# Recognition of a DUF3363 protein by a minibinder

A methionine stood out at this site, offering a flexible, nonpolar side chain from a strand on which it directly followed an arginine. It belonged to the target, a DUF3363 domain-containing protein from Hyphomonadaceae, possibly represented here by a single domain. The structures and binding effects below, however plausible, were computed rather than measured.

Target sequence: MRLEELRRAAAGETNQSGRKYAALETGERFEGVFERTADLAQGRMAIIANEKAFAMVPWRPDLERQRGRSLVIEARERGISWTLPGGRQRGIGR

Starting minibinder, 84 residues: SNHFAMVFKKKNFDRIVDAVAKNDPALGKLARDKKVYKILRKAFKQELGVVFSFLSEKDLEKVLKDKKMMKEIRATLKEALAAQ

Here is the predicted structure of the unmutated complex.
Amino acid sequence: MRLEELRRAAAGETNQSGRKYAALETGERFEGVFERTADLAQGRMAIIANEKAFAMVPWRPDLERQRGRSLVIEARERGISWTLPGGRQRGIGR
Amino acid sequence: SNHFAMVFKKKNFDRIVDAVAKNDPALGKLARDKKVYKILRKAFKQELGVVFSFLSEKDLEKVLKDKKMMKEIRATLKEALAAQ
């Protein structure tokens, strides 16, 4: 179980930025900037942050194109999706 | 949009609270108050949410049997109440 590594990565981000981890429940949205990555044993994570909070999502090549840009992340029952700000996802986009 | 689940599930938190209550009935009784429950969930999400956002149902069963992890969870919840 990789719990301690995830905890350390999140704690490191809080220590570096003063922001708190945002745990998203289904249907919740989070807007932030893709600022950095964290390399974990199970894979690379993208750090999406705003003024007070950050989210961690799996890094993917399509997400890398948005580094340094603002994103809106939405938690879904089976994962997280993302879109650019102002592009509201009203349908059940995946 | 093929990202892995980063979803904190209320049902998993409820199971965790139930497990804590078995060994700390006073905390379990307090958690039945809606205001207290929300304080506990917020603190849990903040301190341990990243861990439990990746948790499969199978992994949750392992956590519930892990005495060290359950002790840390109880401490997190108690600290949240003490800070009120």

That methionine, M45, met binder F4 and F54. The binder's N-terminal loop also lay against target P58 and I80, while helix 3 set V50 and V51 against target L3, L6, R7 and A10. Salt bridges joined binder R41 and K45 to target E25, and binder E72 to target R7. Each variant carried binder mutations made on the best design so far, the current lead, and was compared with it.

## M to A at position 6, E to D at 47, F to N at 54

According to the prediction, this variant bound far better than the starting design, and it became the current lead. Two loop side chains shrank: A6 kept target V57 and I80 but released M56 and P58, while N54 kept target L6 but released M45. D47, in helix 3, made no steady contact. Binder F4 traded target P58 for L6, and binder N2 gained target P58 and a hydrogen bond to the R44 backbone. Removing bulk may have let the N-terminal loop settle, though no mutation was isolated.

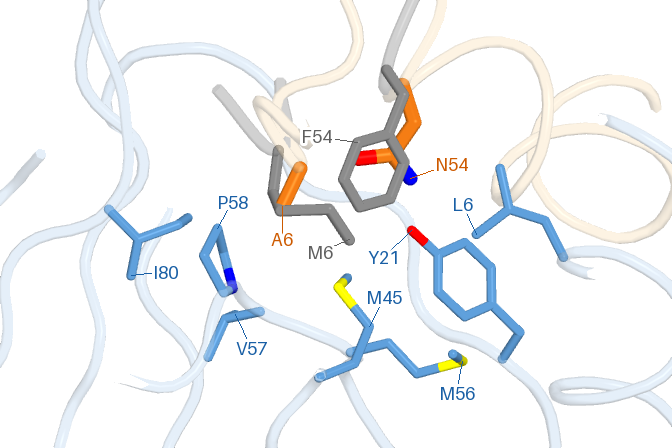
Binder M6A and F54N near target L6, M45 and I80, with old side chains gray, new ones orange and target residues blue. Here and below, any dashes link polar atoms that lie close in one sampled model; a bond that most other predictions lack is treated as absent in the text.

## R to Y at position 41, K to G at 45, E to M at 72

Under this variant, the modelled interaction was strongly disfavoured, and no reliable pose emerged. The mutations, in helices 3 and 5, removed the charges that had paired with target E25, E28 and R7. Glycine may also have loosened helix 3.

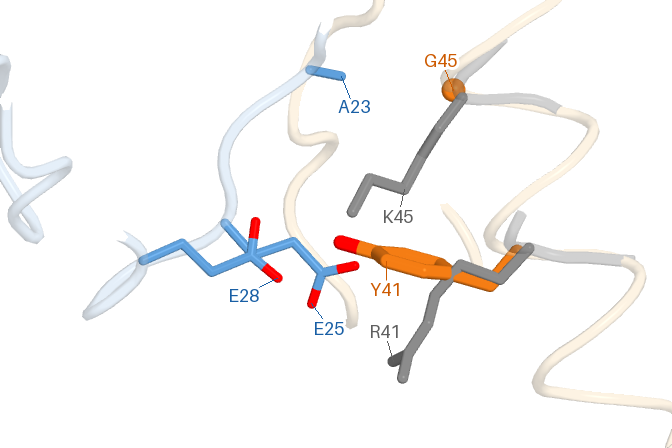
K45G and R41Y, overlaid on the earlier pose, with target A23, E25 and E28.

## F to Y at position 4, A to F at 6, M to I at 69

The computed verdict was that these mutations greatly destabilized binding. Y4 hydrogen-bonded to the target Q42 backbone but lost L6, L40 and G43. F6 spread onto target P58, I73 and A75, and I69 in helix 5 grazed the target's N terminus. Renewed bulk at position 6 may have displaced the nearby ring.

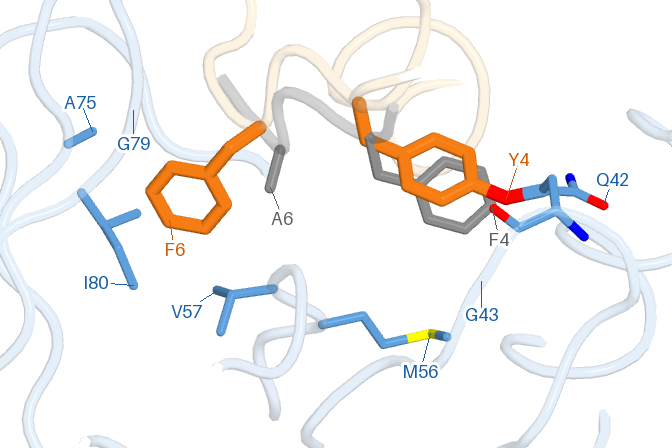
F4Y and A6F among target Q42, V57, A75 and I80.

## S to H at position 1, K to N at 9, D to M at 59

Upon these mutations, the complex was predicted to form far less readily, with no dependable arrangement. Loop residues S1 and K9 and helix 4 residue D59 had only brushed target Q42, E77 and M1, respectively. Such faint contacts did not explain the loss.

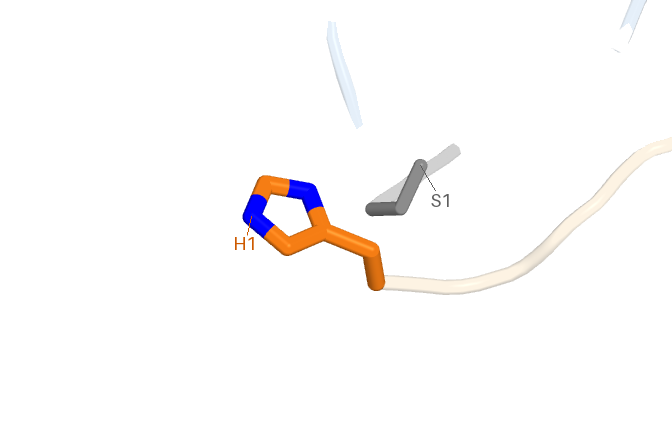
S1H, with no target residue near enough to draw.

## F to Y at position 4, R to I at 41, V to W at 50

The predicted outcome for binding was a steep decline, and the binder could not be placed reliably. Isoleucine could not preserve the salt bridge to target E25, and tryptophan may have been too large where V50 had fitted against target L6, A10 and Y21. The tyrosine's share was unknown.

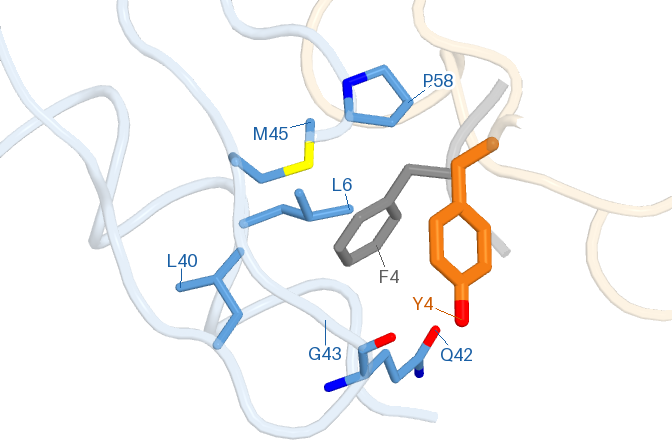
F4Y, overlaid on the earlier pose, with target L6, L40, Q42 and M45.

## K to R at position 45, N to Y at 54, E to D at 72

Under these mutations, the modelled interface became far weaker. R45 and D72 kept their salt bridges, while Y54 reached target M45 and hydrogen-bonded to the M56 backbone. Binder F4, however, lost target L6, L40 and G43, suggesting that the two rings competed for space.

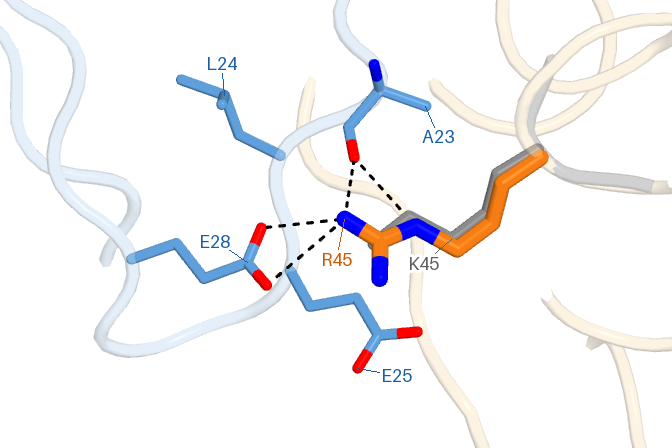
K45R beside target A23, E25 and E28.

## F to V at position 4, K to R at 45, L to Q at 48

This variant was predicted to bind far worse than the current lead. V4 left the pocket around target M45, and binder N2 lost target R44 and P58. R45 kept its salt bridges, and Q48 in helix 3 exchanged packing against target R7 for a hydrogen bond. Valine was probably too small to anchor the loop.

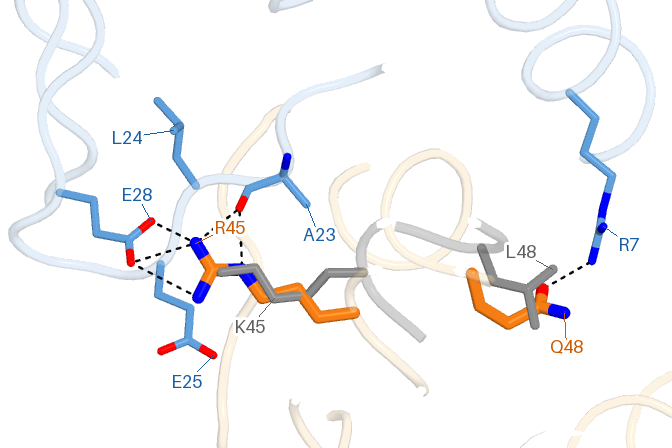
K45R and L48Q with target R7, E25 and E28.

## N to Y at position 2, A to F at 5, R to N at 41

Interaction with the target was heavily disfavoured in the prediction, which yielded no trustworthy pose. Likely costs included N2's hydrogen bond to target R44 and R41's salt bridge to target E25. Loop residue A5 had merely skimmed target G79 and I80.

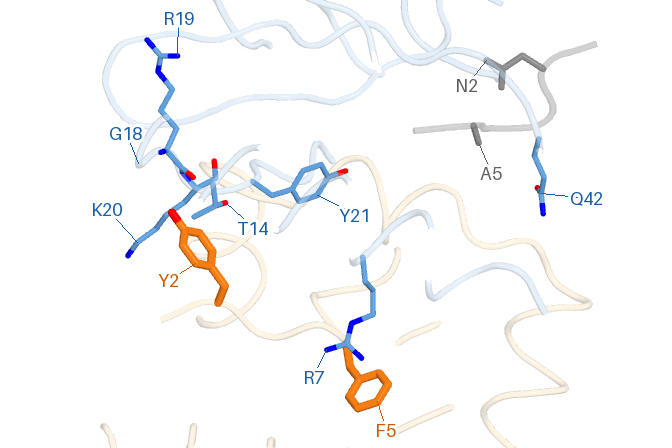
N2Y and A5F, overlaid on the earlier pose, near target R19, K20 and Y21.

## F to D at position 4, V to L at 7, K to R at 45

This variant was computed to be severely destabilizing for binding, and its position remained uncertain. Aspartate offered a charge where F4 had met nonpolar target L6, L40 and M45, a probable mismatch. Its effect was inseparable from those of R45 and of enlarging V7, which had rested on target A75 and G79.

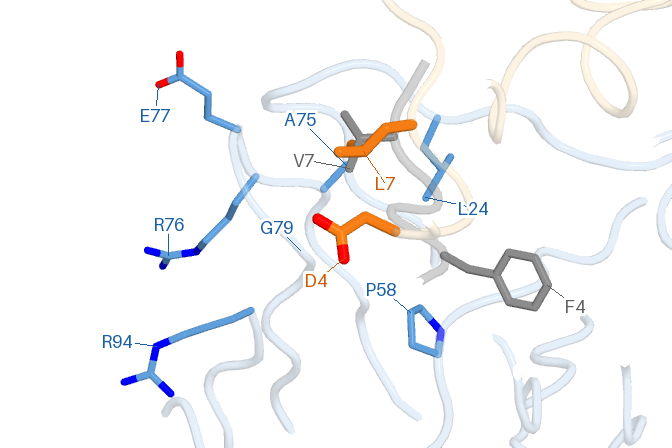
V7L and F4D near target P58, A75 and G79.

## A to V at position 5, V to I at 7, F to L at 8

With these loop mutations, the modelled complex formed far less readily and had no convincing geometry. F8 had covered target A23 and E25 while pairing backbones with L24. Losing its ring, or crowding the loop with larger branched residues, may have disturbed that pairing.

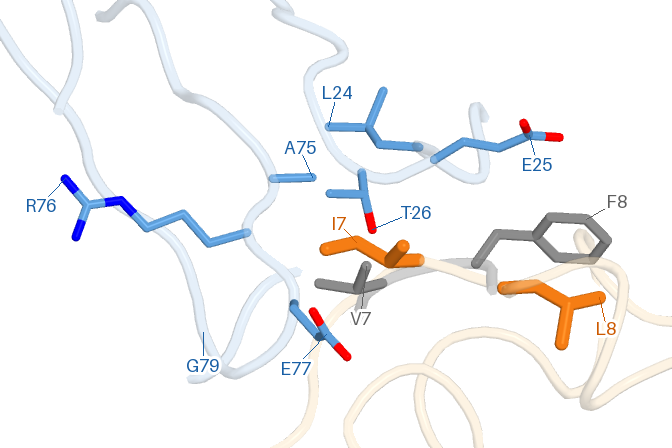
V7I and F8L near target L24, E25 and A75.

## A to K at position 5, T to V at 76, E to K at 79

The expected outcome for binding was an improvement, and this variant became the current lead. K5 lightly touched target P58 and R78 as well as G79 and I80. In helix 5, V76 grazed target R7, and K79 found no steady partner. These marginal contacts left the gain unexplained.

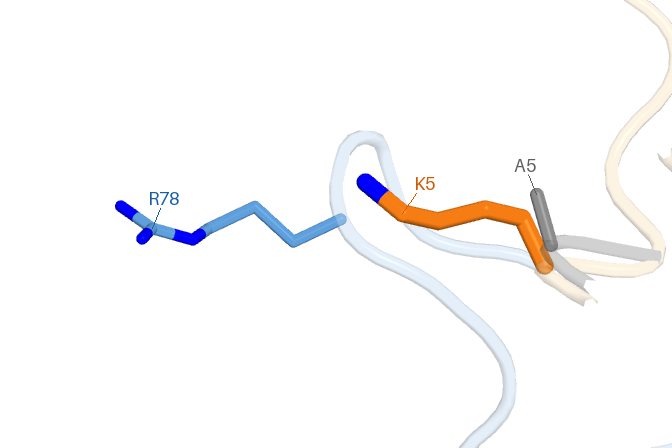
A5K beside target R78.

## N to Y at position 2, K to G at 5, V to P at 50

Here the predicted interface became weaker. Y2 moved to target G79, giving up the R44 hydrogen bond, and binder F4 lost target L6, L40 and Q42. P50 no longer reached target L6. Glycine may have slackened the loop, and proline may have distorted helix 3.

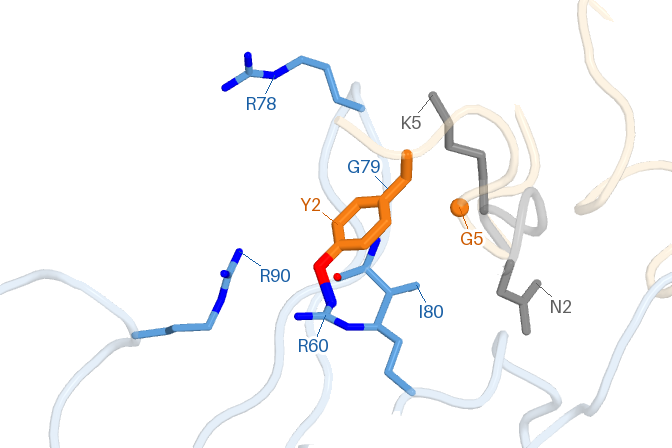
N2Y and K5G near target R78, G79 and I80, with the old binder overlaid on the new pose.

## F to S at position 4, V to I at 7, K to R at 62

According to the prediction, this variant bound worse than the current lead. Small, polar S4 left the pocket, and binder N2 lost target G43, R44 and P58, again suggesting that the ring held the loop in place. I7 added target E25, while R62 in helix 4 lost target M1.

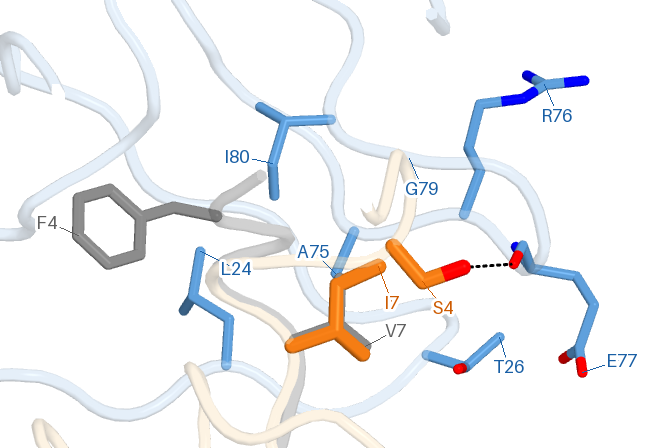
V7I and F4S near target A75, G79 and I80.

## N to S at position 2, F to M at 8, V to I at 51

Under this variant, computed binding was strongly disfavoured, with no credible pose. Serine may have been too short to reach the target R44 backbone, and methionine lacked the flat ring that had covered target A23 and E25. I51 added bulk where valine had met target L3 and R7.

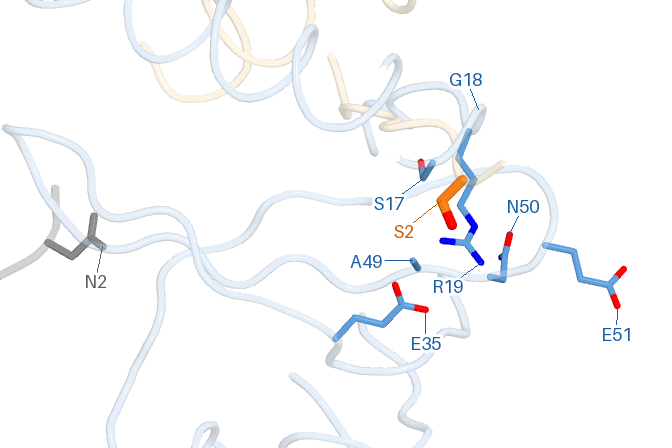
N2S, overlaid on the earlier pose, near target R19, E35 and N50.

## A to R at position 6, V to I at 51, S to Q at 53

The predicted verdict was a large destabilization of binding, and the pose was unresolved. Long, charged arginine probably suited target V57 and I80 poorly. The helix 3 mutations could also have contributed, although S53 had only skirted target Y21 and A23.

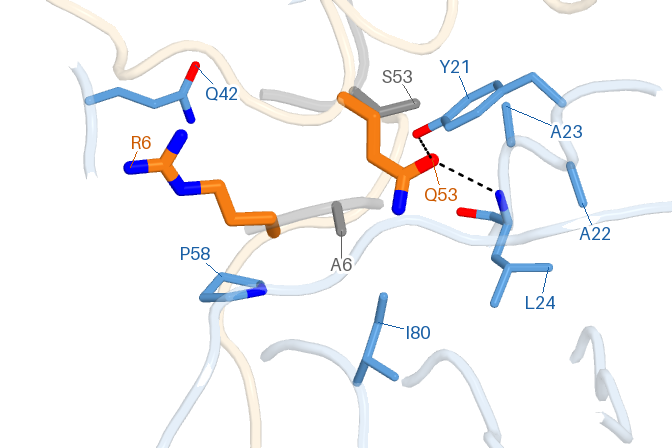
A6R and S53Q near target Y21, A23, P58 and I80.

## S to E at position 1, F to V at 8, E to R at 72

Upon these mutations, the complex was expected to form far less readily, and no placement was reliable. R72 put a like charge where glutamate had paired with target R7, and V8 removed the ring beside target A23. Either seemed costlier than replacing the peripheral S1.

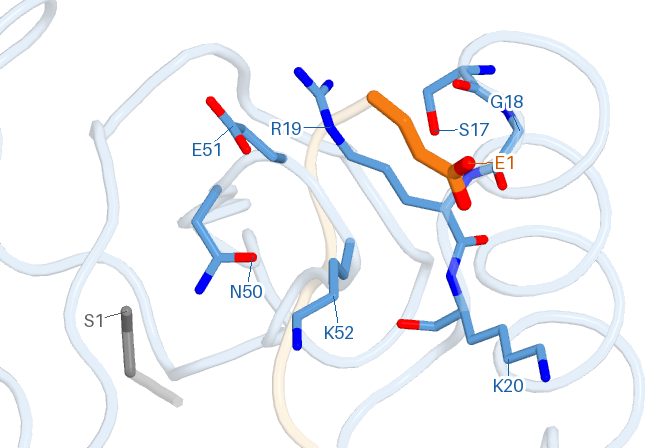
S1E, overlaid on the earlier pose, near target R19, K20 and K52.

## F to Y at position 4, A to M at 6, N to F at 54

The modelled result for binding was a sharp decline. The restored M6 and F54 both pressed against target M45, while Y4 only brushed target Q42 and binder N2 lost its contacts. The larger residues appeared to have crowded the ring out.

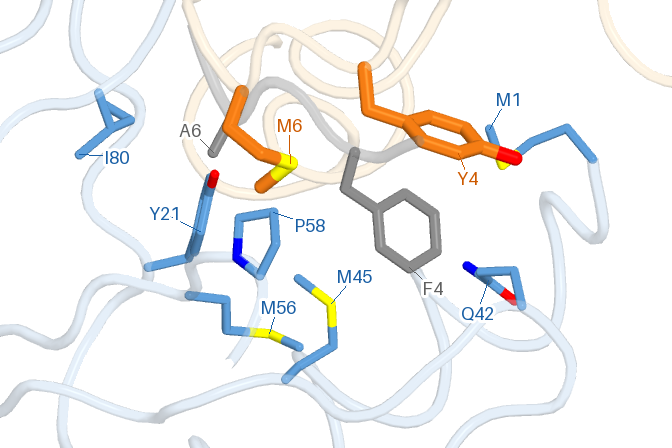
F4Y and A6M among target Q42, M45, M56 and P58.

## F to I at position 4, A to D at 6, V to E at 63

With this variant, the computed interface became far weaker. I4 found no lasting contact, and binder N2 again detached. D6 lay against target P58 and I80, and E63 in helix 4 shifted from target M1 to L3. Both set charge against nonpolar surfaces, probably at a cost in desolvation.

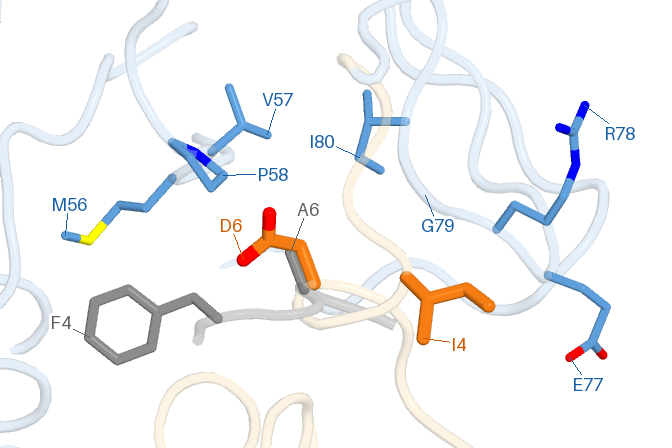
F4I and A6D near target V57, P58 and I80, with the old binder overlaid on the new pose.

## F to Y at position 4, K to E at 10, L to F at 60

This variant was predicted to bind better than the current lead, and replaced it. Y4 kept target L6, L40, Q42, G43 and M45 and added a hydrogen bond to the Q42 backbone. Loop residue E10 grazed target E25, and F60 in helix 4 made no steady contact. Binder K45 gained a hydrogen bond to the target A23 backbone, and binder E72 added packing against target R7. Tyrosine plausibly helped, its earlier results reflecting its companion mutations, but it was never tested alone.

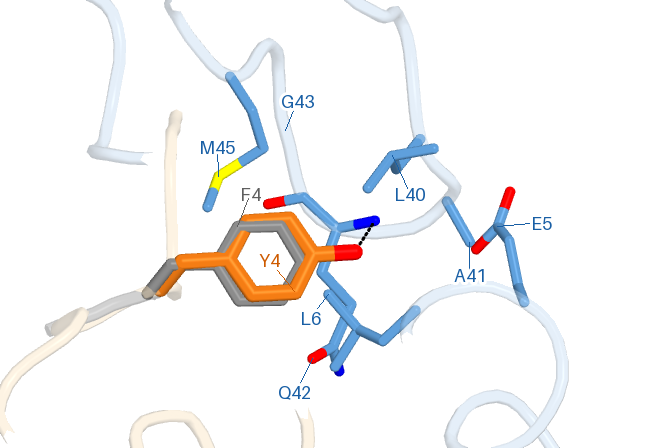
F4Y among target L6, L40, Q42, G43 and M45.

## The resulting design and the target's preferences

That last variant was the best overall, with predicted binding far better than at the start. It carried forward Y4, K5, A6, E10, D47, N54, F60, V76 and K79.

Final sequence: SNHYKAVFKEKNFDRIVDAVAKNDPALGKLARDKKVYKILRKAFKQDLGVVFSNLSEKDFEKVLKDKKMMKEIRAVLKKALAAQ

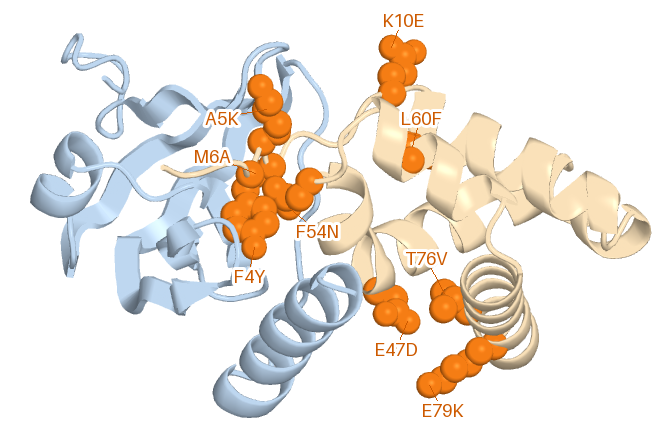
The final complex, with the target pale blue, the binder pale orange and side chains that differ from the start as orange spheres.

Because mutations came in groups, preferences at single positions remained inferences. The predictions favoured an aromatic ring at binder position 4, seated against target L6, L40 and M45, with tyrosine also able to bond to the Q42 backbone. Small residues at binder positions 6 and 54 appeared to leave it room. The favoured loop also kept asparagine at position 2 for the target R44 backbone, valine at 7 for target A75 and G79, and phenylalanine at 8 over target A23 and E25.

Along the binder's helices, the favoured designs retained positive charges at 41 and 45 for target E25, acidic residues at 47 and 72 near target R7, and compact valines at 50 and 51 against the target's N-terminal helix. The predictions argued against removing those salt bridges, replacing the ring at 4 or 8 with a nonaromatic side chain, charging position 6, or enlarging 6 or 54, even when the larger residue made more contacts of its own.